Biochemist: How does a nanobody grip a site that sets oily helical side chains among charged ones? The target is a sensory transduction regulator from Anaerotignum.

Target sequence: MTIRDSFLAFADKNHLPVKEKQENGTSIFSFQISGEKGKYGAYAMCLEDERMLTFFVDCNIRVEESQRKIINTYLMELNYQLKMGTFQLDPTTGDITVRACQYIFGNEAEQKFLVERVVLLCGLIADHYCHDIIKHLPE

Starting nanobody: QVQLVESGGGLVQPGGSLRLSCAASRSLDDVLIVGWYRQAPGKERESVASHLLVADPKYADSVKGRFTISRDNAKNTVYLQMNSLKPEDTAVYYCTTKEGLGRPDSWGQGTQVTVSS

The two are predicted to dock like this:
């Protein structure tokens, strides 16, 4: 079973509308995650040769260049508290994302479980911390 | 659906301690966030402590260093240890659980905590 197949099974099970794009044989899915505190764009990259799912959640937070140093210190504090996933700040755009990488292996049920856990946990990380991050930005 | 029952509230003097318990009706294996909220009379419900499975516990500033959220997997129970209690901690305390995004939270009925001499 490919990682692409496992992701499509997860998306179908949850009635999740996704857009698929192929780049150099890599399937990339984009979709929206609705949380309690916001809506987040998300991307799933199915790296079949690496047997890895790379997942990103956009926190919808863009940090002005002058504030990126302060926010990076805070994000490192948050990252220290995480057991999986990582907050990242794009040094060019100032966009904050949650990133995770997960090896996908095992039988069909185990692969679907791993995909589901990565997607749900990264979405929850973004939704759980987004307001705390905003509070650290100057107003 | 998980049913949640809080216990351990009561009347305590300032500086005292209480341990709240939240018993779940079935396994918490699918629960990704556990939490405690409180609501004082005439005030909005506020988060006191929350624990996303893959992160350290998060606390309201007013309780940091005094309150500790924890979980006993064998008993399907969530706890809130409350130390150095203040009159401002007087409220009804509610346990919550969340299984994932887009699913409603589960809430208990609440337990009263009163801190008064």
């Amino acid at each position: 079973m490919t990682i692409r197949d496992s992701f499509l099974a997860f998306a179908d099970k949850n009635h999740l509308p996704v857009k698929e794009k192929q780049e150099n044989g890599t399937s990339i899915f984009s979709f929206q995650i609705s949380g309690e505190k916001g809506k987040y764009g998300a991307y799933a990259m199915c790296l079949e040769d690496e047997r890895m799912l790379t997942f990103f959640v956009d926190c919808n937070i863009r940090v002005e260049e002058s504030q990126r140093k302060i926010i990076n210190t805070y994000l490192m504090e948050l990252n220290y508290q995480l057991k999986m996933g990582t907050f990242q700040l794009d040094p060019t755009t100032g966009d904050i994302t949650v990133r995770a990488c997960q090896y996908i292996f095992g039988n069909e049920a185990e692969q679907k479980f791993l995909v589901e856990r990565v997607v749900l946990l990264c979405g929850l990380i973004a939704d759980h911390y987004c307001h705390d991050i905003i509070k650290h930005l100057p107003e | 659906q998980v049913q949640l029952v809080e216990s351990g509230g009561g009347l305590v003097q300032p500086g005292g301690s209480l341990r709240l318990s939240c018993a779940a009706s079935r396994s918490l294996d699918d629960v990704l966030i556990v939490g405690w909220y409180r609501q004082a009379p005439g005030k909005e419900r506020e988060s006191v402590a929350s624990h996303l499975l893959v992160a350290d516990p998060k606390y309201a500033d007013s309780v940091k260093g005094r309150f500790t959220i924890s979980r006993d997997n064998a008993k399907n129970t969530v706890y809130l240890q409350m130390n150095s209690l203040k009159p401002e901690d007087t409220a009804v305390y509610y346990c919550t659980t969340k299984e994932g995004l887009g699913r409603p939270d589960s809430w208990g009925q609440g337990t009263q905590v009163t801190v008064s001499s």

Structural biologist: It has to cover the greasy surface without stranding charges away from water. All structures and outcomes here are computed, not measured. Numbering is sequential along each chain, without an antibody scheme.

Biochemist: What does valine in place of the binder's Leu53, in CDR2, do?

Structural biologist: It ranks better and becomes the incumbent, the design that the next mutant builds on. Either residue hydrogen-bonds through its backbone to target Lys83, so the contacts don't explain the gain.

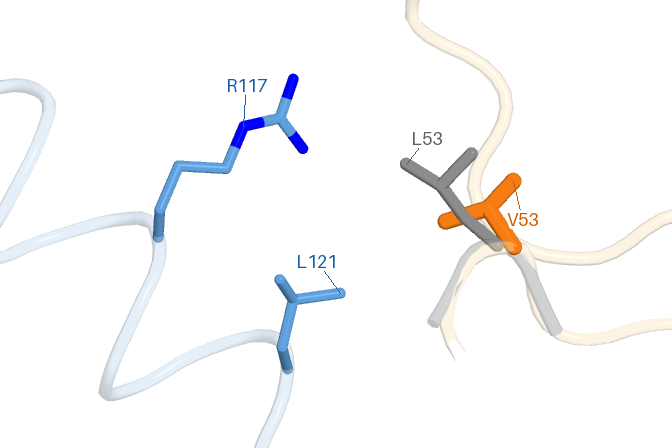
Valine in place of Leu53 near target Arg117 and Leu121, with the old side chain gray, the new one orange and target residues blue. Dashes in these pictures mark polar contacts in a single prediction; the text goes by what most predictions agree on, which may be fewer bonds.

Biochemist: And lysine in place of Leu52, next door?

Structural biologist: That comes out far behind in the prediction. Leucine rests against target Leu124, Ile125 and His128, whereas the mutant cannot be placed reliably. Burying a charge on this largely nonpolar patch is probably costly.

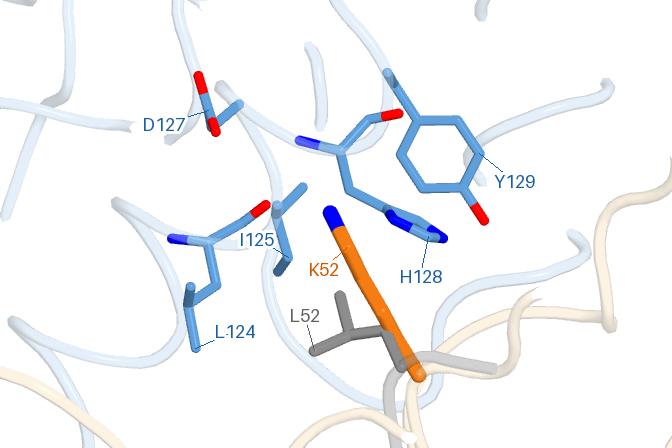
Lysine in place of Leu52, overlaid on the earlier pose, with target Leu124, Ile125 and His128.

Biochemist: Asparagine in place of Gly102, in CDR3?

Structural biologist: It is predicted to be neutral, and glycine stays. Glycine has no consistent partner, and asparagine only grazes target Leu16 and Ser34.

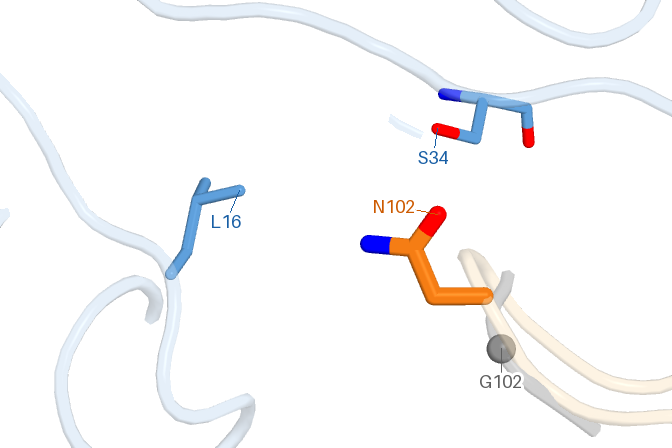
Asparagine in place of Gly102, with target Leu16 and Ser34.

Biochemist: What about arginine in place of Lys58, in CDR2?

Structural biologist: It ranks worse, so lysine remains. Both form a salt bridge with target Asp132, hydrogen-bond to the His128 backbone and lie against His128 and Tyr129. Arginine avoids lysine's proximity to the positive target Lys37, but loses its packing against Asp132. Perhaps the broad guanidinium group fits less snugly.

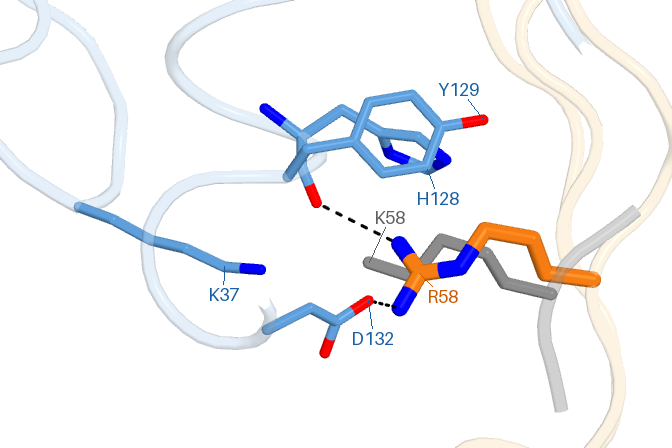
Arginine in place of Lys58, with target Lys37, His128, Tyr129 and Asp132.

Biochemist: Tyrosine in place of Leu101, in CDR3?

Structural biologist: The ranking holds about level, and the incumbent stands. Leucine contacts the target's Ile33; the tyrosine ring also reaches target Leu120, without evident benefit.

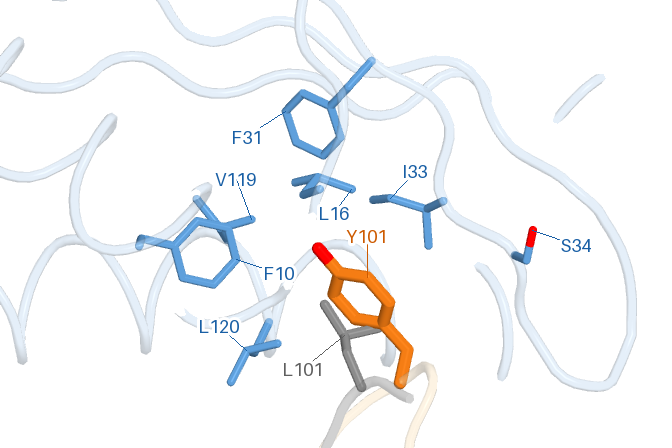
Tyrosine in place of Leu101, with target residues including Phe10, Ile33 and Leu120.

Biochemist: How does isoleucine in place of Leu32, in CDR1, fare?

Structural biologist: The modelled interface deteriorates. Leucine spans target Leu120, Leu121 and Leu124, while isoleucine keeps only Leu124. The isomers are similarly oily, so branching nearer the backbone seems to suit this helix less well.

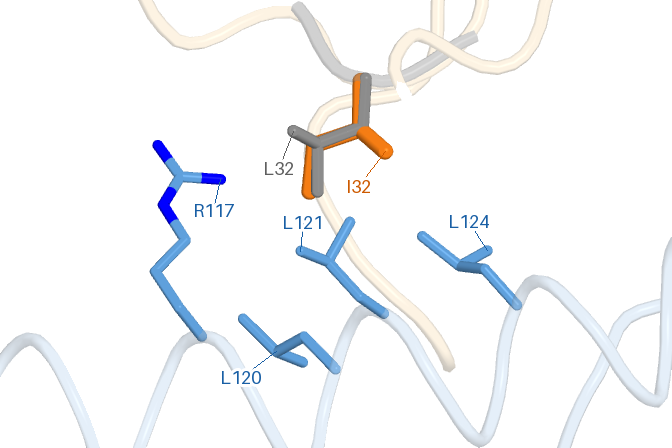
Isoleucine in place of Leu32, with target Arg117, Leu120, Leu121 and Leu124.

Biochemist: And glutamine in place of Lys58?

Structural biologist: It ranks far worse, with no trustworthy binding arrangement. Being uncharged, glutamine cannot replace lysine's salt bridge to target Asp132. That suggests the charge matters, though arginine indicates that charge alone is insufficient.

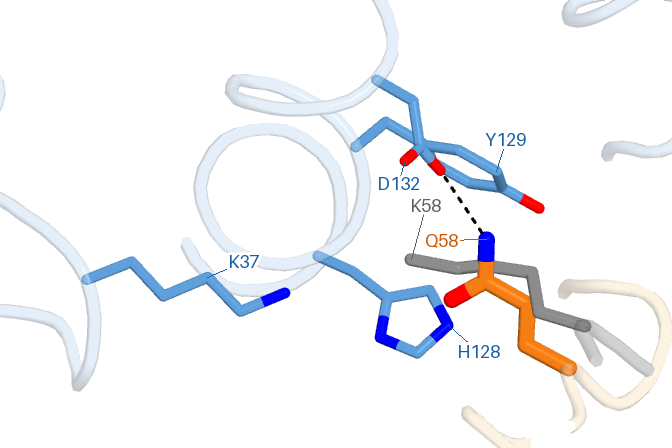
Glutamine in place of Lys58, with target Lys37, His128, Tyr129 and Asp132.

Biochemist: Valine in place of the binder's own Ile33, in CDR1?

Structural biologist: This mutant comes out ahead in the prediction and takes over as incumbent. Isoleucine merely brushes target Leu124 and His128, while the smaller valine settles against Leu124. Target Glu36 also gains a salt bridge with binder Lys98 and loses its unfavorable proximity to binder Asp105. Any of these shifts could contribute.

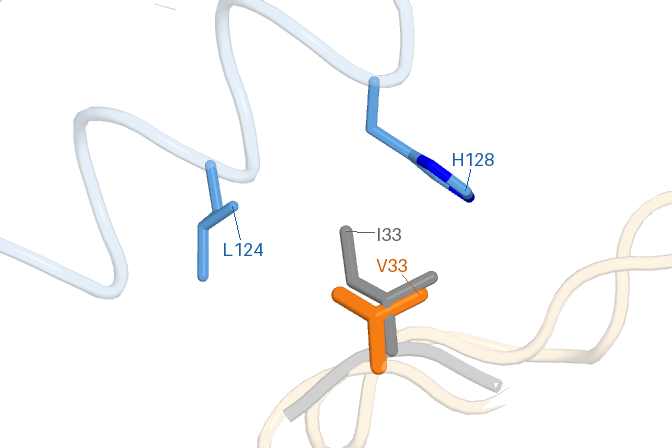
Valine in place of binder Ile33, with target Leu124 and His128.

Biochemist: What happens with tryptophan in place of Leu101?

Structural biologist: The modelled interface improves, and tryptophan is carried forward. In this incumbent, leucine touches target Ile33, Leu120, Gly123 and Leu124. Tryptophan keeps those, adds Phe10 and Val119, and hydrogen-bonds to the Leu120 backbone. Its broad indole plausibly fills the hydrophobic space between strand and helices better than leucine or tyrosine.

Elsewhere, binder Val54 gains packing on target Lys83 and binder Lys58 on target Tyr129, while binder Asp56 loses a backbone hydrogen bond with target Gln81.

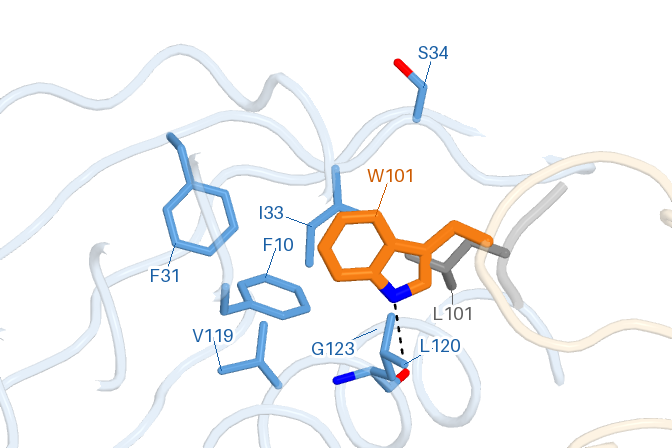
Tryptophan in place of Leu101, with target Phe10, Ile33, Val119, Leu120 and Gly123.

Biochemist: Phenylalanine in place of Ala55, in CDR2?

Structural biologist: It is predicted to be strongly deleterious. Alanine touches just target Tyr129, and phenylalanine adds Leu78, Gln81, Leu82 and Phe87. Binder Trp101 also reaches target Leu16, but binder Val54 loses its packing on target Lys83. The ring may crowd the loop, so more contact need not mean a better fit.

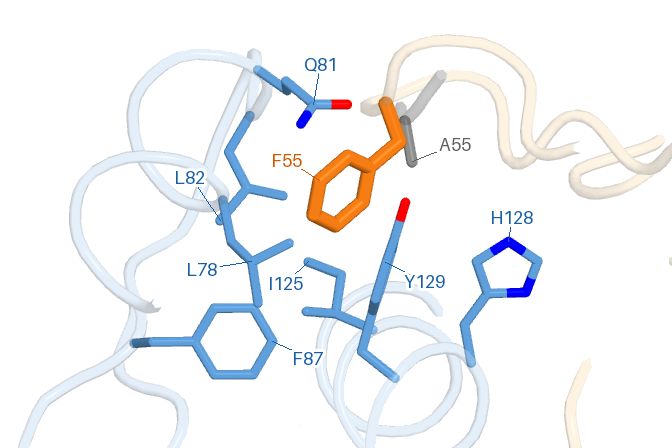
Phenylalanine in place of Ala55, with target Leu78, Gln81, Leu82, Phe87 and Tyr129.

Biochemist: And isoleucine in place of Leu32, on the present incumbent?

Structural biologist: Again it ranks worse. Leucine now contacts target Arg117 as well as Leu120, Leu121 and Leu124. Isoleucine loses Leu121, as it did before. Binder Asp30 also trades its salt bridge with Arg117 for a backbone hydrogen bond, and binder Trp101 gains a backbone hydrogen bond with target Glu36.

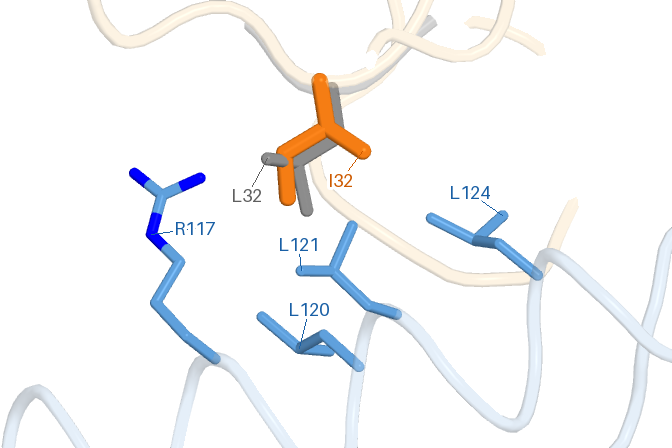
Isoleucine in place of Leu32, with target Arg117, Leu120, Leu121 and Leu124.

Biochemist: Threonine in place of Glu99, in CDR3?

Structural biologist: The prediction scarcely moves, so glutamate stays. Either side chain only skims target Leu120, which may explain the tolerance. Binder Asp56 regains its backbone hydrogen bond with target Gln81, to no clear advantage.

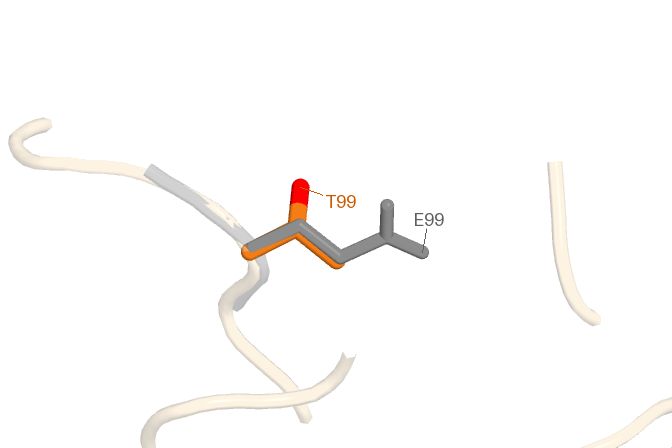
Threonine in place of Glu99, with no target residue near enough to draw.

Biochemist: What about tyrosine in place of Leu52?

Structural biologist: The modelled interface deteriorates sharply. Tyrosine leans on target His128 and hydrogen-bonds to it, but gives up leucine's contacts with Leu124 and Ile125. Taken with lysine, this suggests a spot suited to a medium-sized, wholly nonpolar side chain.

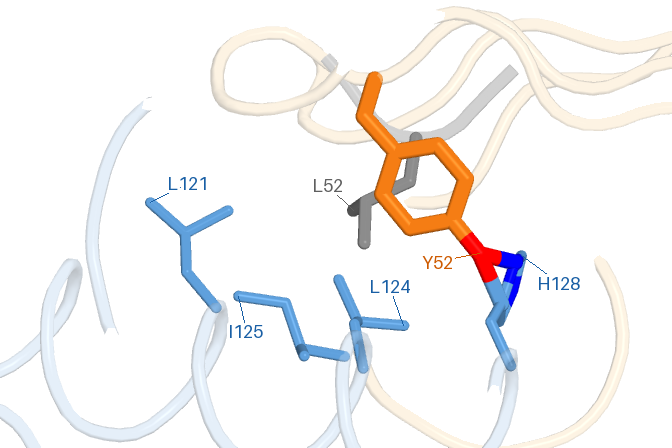
Tyrosine in place of Leu52, with target Leu121, Leu124, Ile125 and His128.

Biochemist: Proline in place of Asp56, in CDR2?

Structural biologist: It ranks about the same and is not adopted. Both residues lie against target Gln81, so the acidic group appears dispensable.

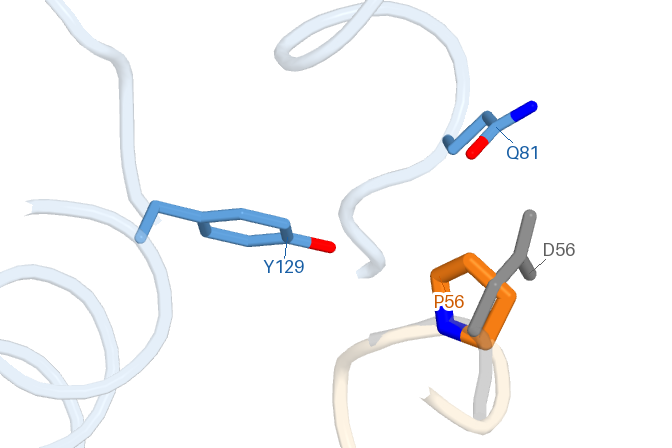
Proline in place of Asp56, with target Gln81 and Tyr129.

Biochemist: Lysine in place of the binder's Val33?

Structural biologist: That is predicted to be neutral, leaving valine in place. Lysine exchanges the packing on target Leu124 for a hydrogen bond to His128, while bringing its charge near target Lys37. Binder Asp56 recovers its backbone bond with target Gln81, and binder Val54 loses packing on target Lys83. Gains and losses may cancel.

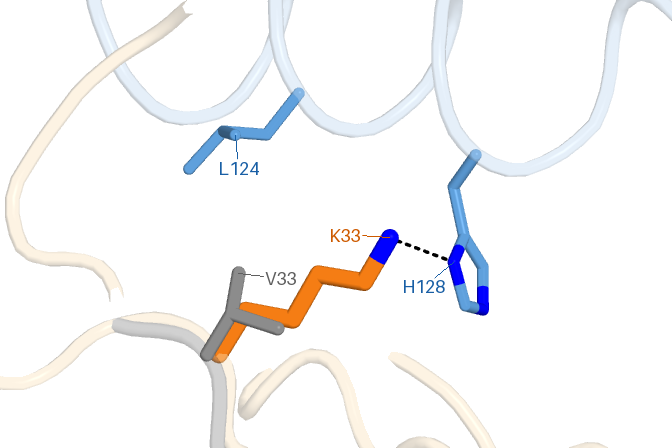
Lysine in place of Val33, with target Leu124 and His128.

Biochemist: And threonine in place of Leu32?

Structural biologist: It comes out behind in the prediction. Threonine keeps target Leu120, Leu121 and Leu124 but loses Arg117, and the salt bridge from binder Asp30 to Arg117 goes too. Binder Trp101 adds packing on target Leu16 and a backbone hydrogen bond with Glu36. Threonine, like isoleucine, branches next to the backbone, which may be their shared handicap.

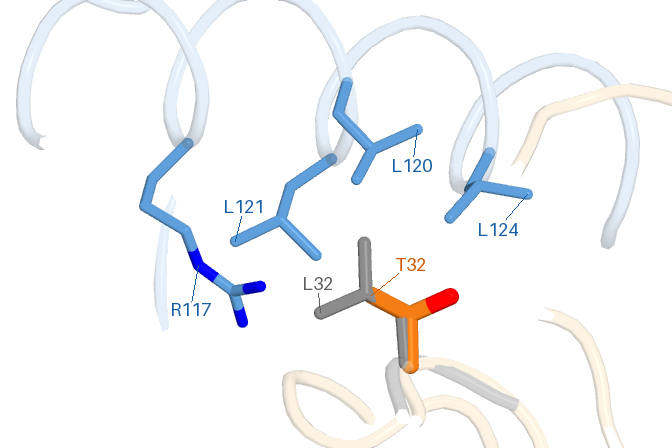
Threonine in place of Leu32, with target Arg117, Leu120, Leu121 and Leu124.

Biochemist: Which design is best overall?

Structural biologist: The one with valine in place of Leu53, valine in place of Ile33 and tryptophan in place of Leu101. It ranks far better than the starting nanobody, and its interface is predicted with confidence.

Final nanobody: QVQLVESGGGLVQPGGSLRLSCAASRSLDDVLVVGWYRQAPGKERESVASHLVVADPKYADSVKGRFTISRDNAKNTVYLQMNSLKPEDTAVYYCTTKEGWGRPDSWGQGTQVTVSS

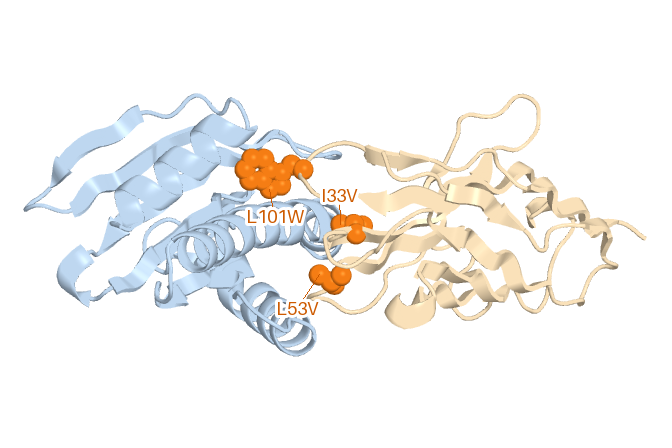
The final complex, with the target pale blue, the binder pale orange and side chains that differ from the start as orange spheres.

Biochemist: So what does this target want from a binder?

Structural biologist: The predictions favor well-fitted nonpolar side chains over the target helix running through Leu120, Leu121, Leu124 and Ile125. On the binder, that means leucines at 32 and 52, and tryptophan at 101 reaching toward target Phe10 and Ile33. Valine does well at binder positions 53 and 33, although 33 also accepts lysine. Binder Val54, never varied, adds hydrophobic packing and a backbone hydrogen bond with target Lys83.

Around that core, they favor lysine at 58, paired with target Asp132. The modelled interface also pairs binder Asp30 with target Arg117, and binder Lys98 with target Glu36, which binder Tyr37 hydrogen-bonds to as well. Binder positions 56, 99 and 102 tolerate the mutations tried.

They disfavor isoleucine or threonine at 32 and arginine at 58, and weigh most heavily against lysine or tyrosine at 52, glutamine at 58, and a bulky phenylalanine in place of the small Ala55.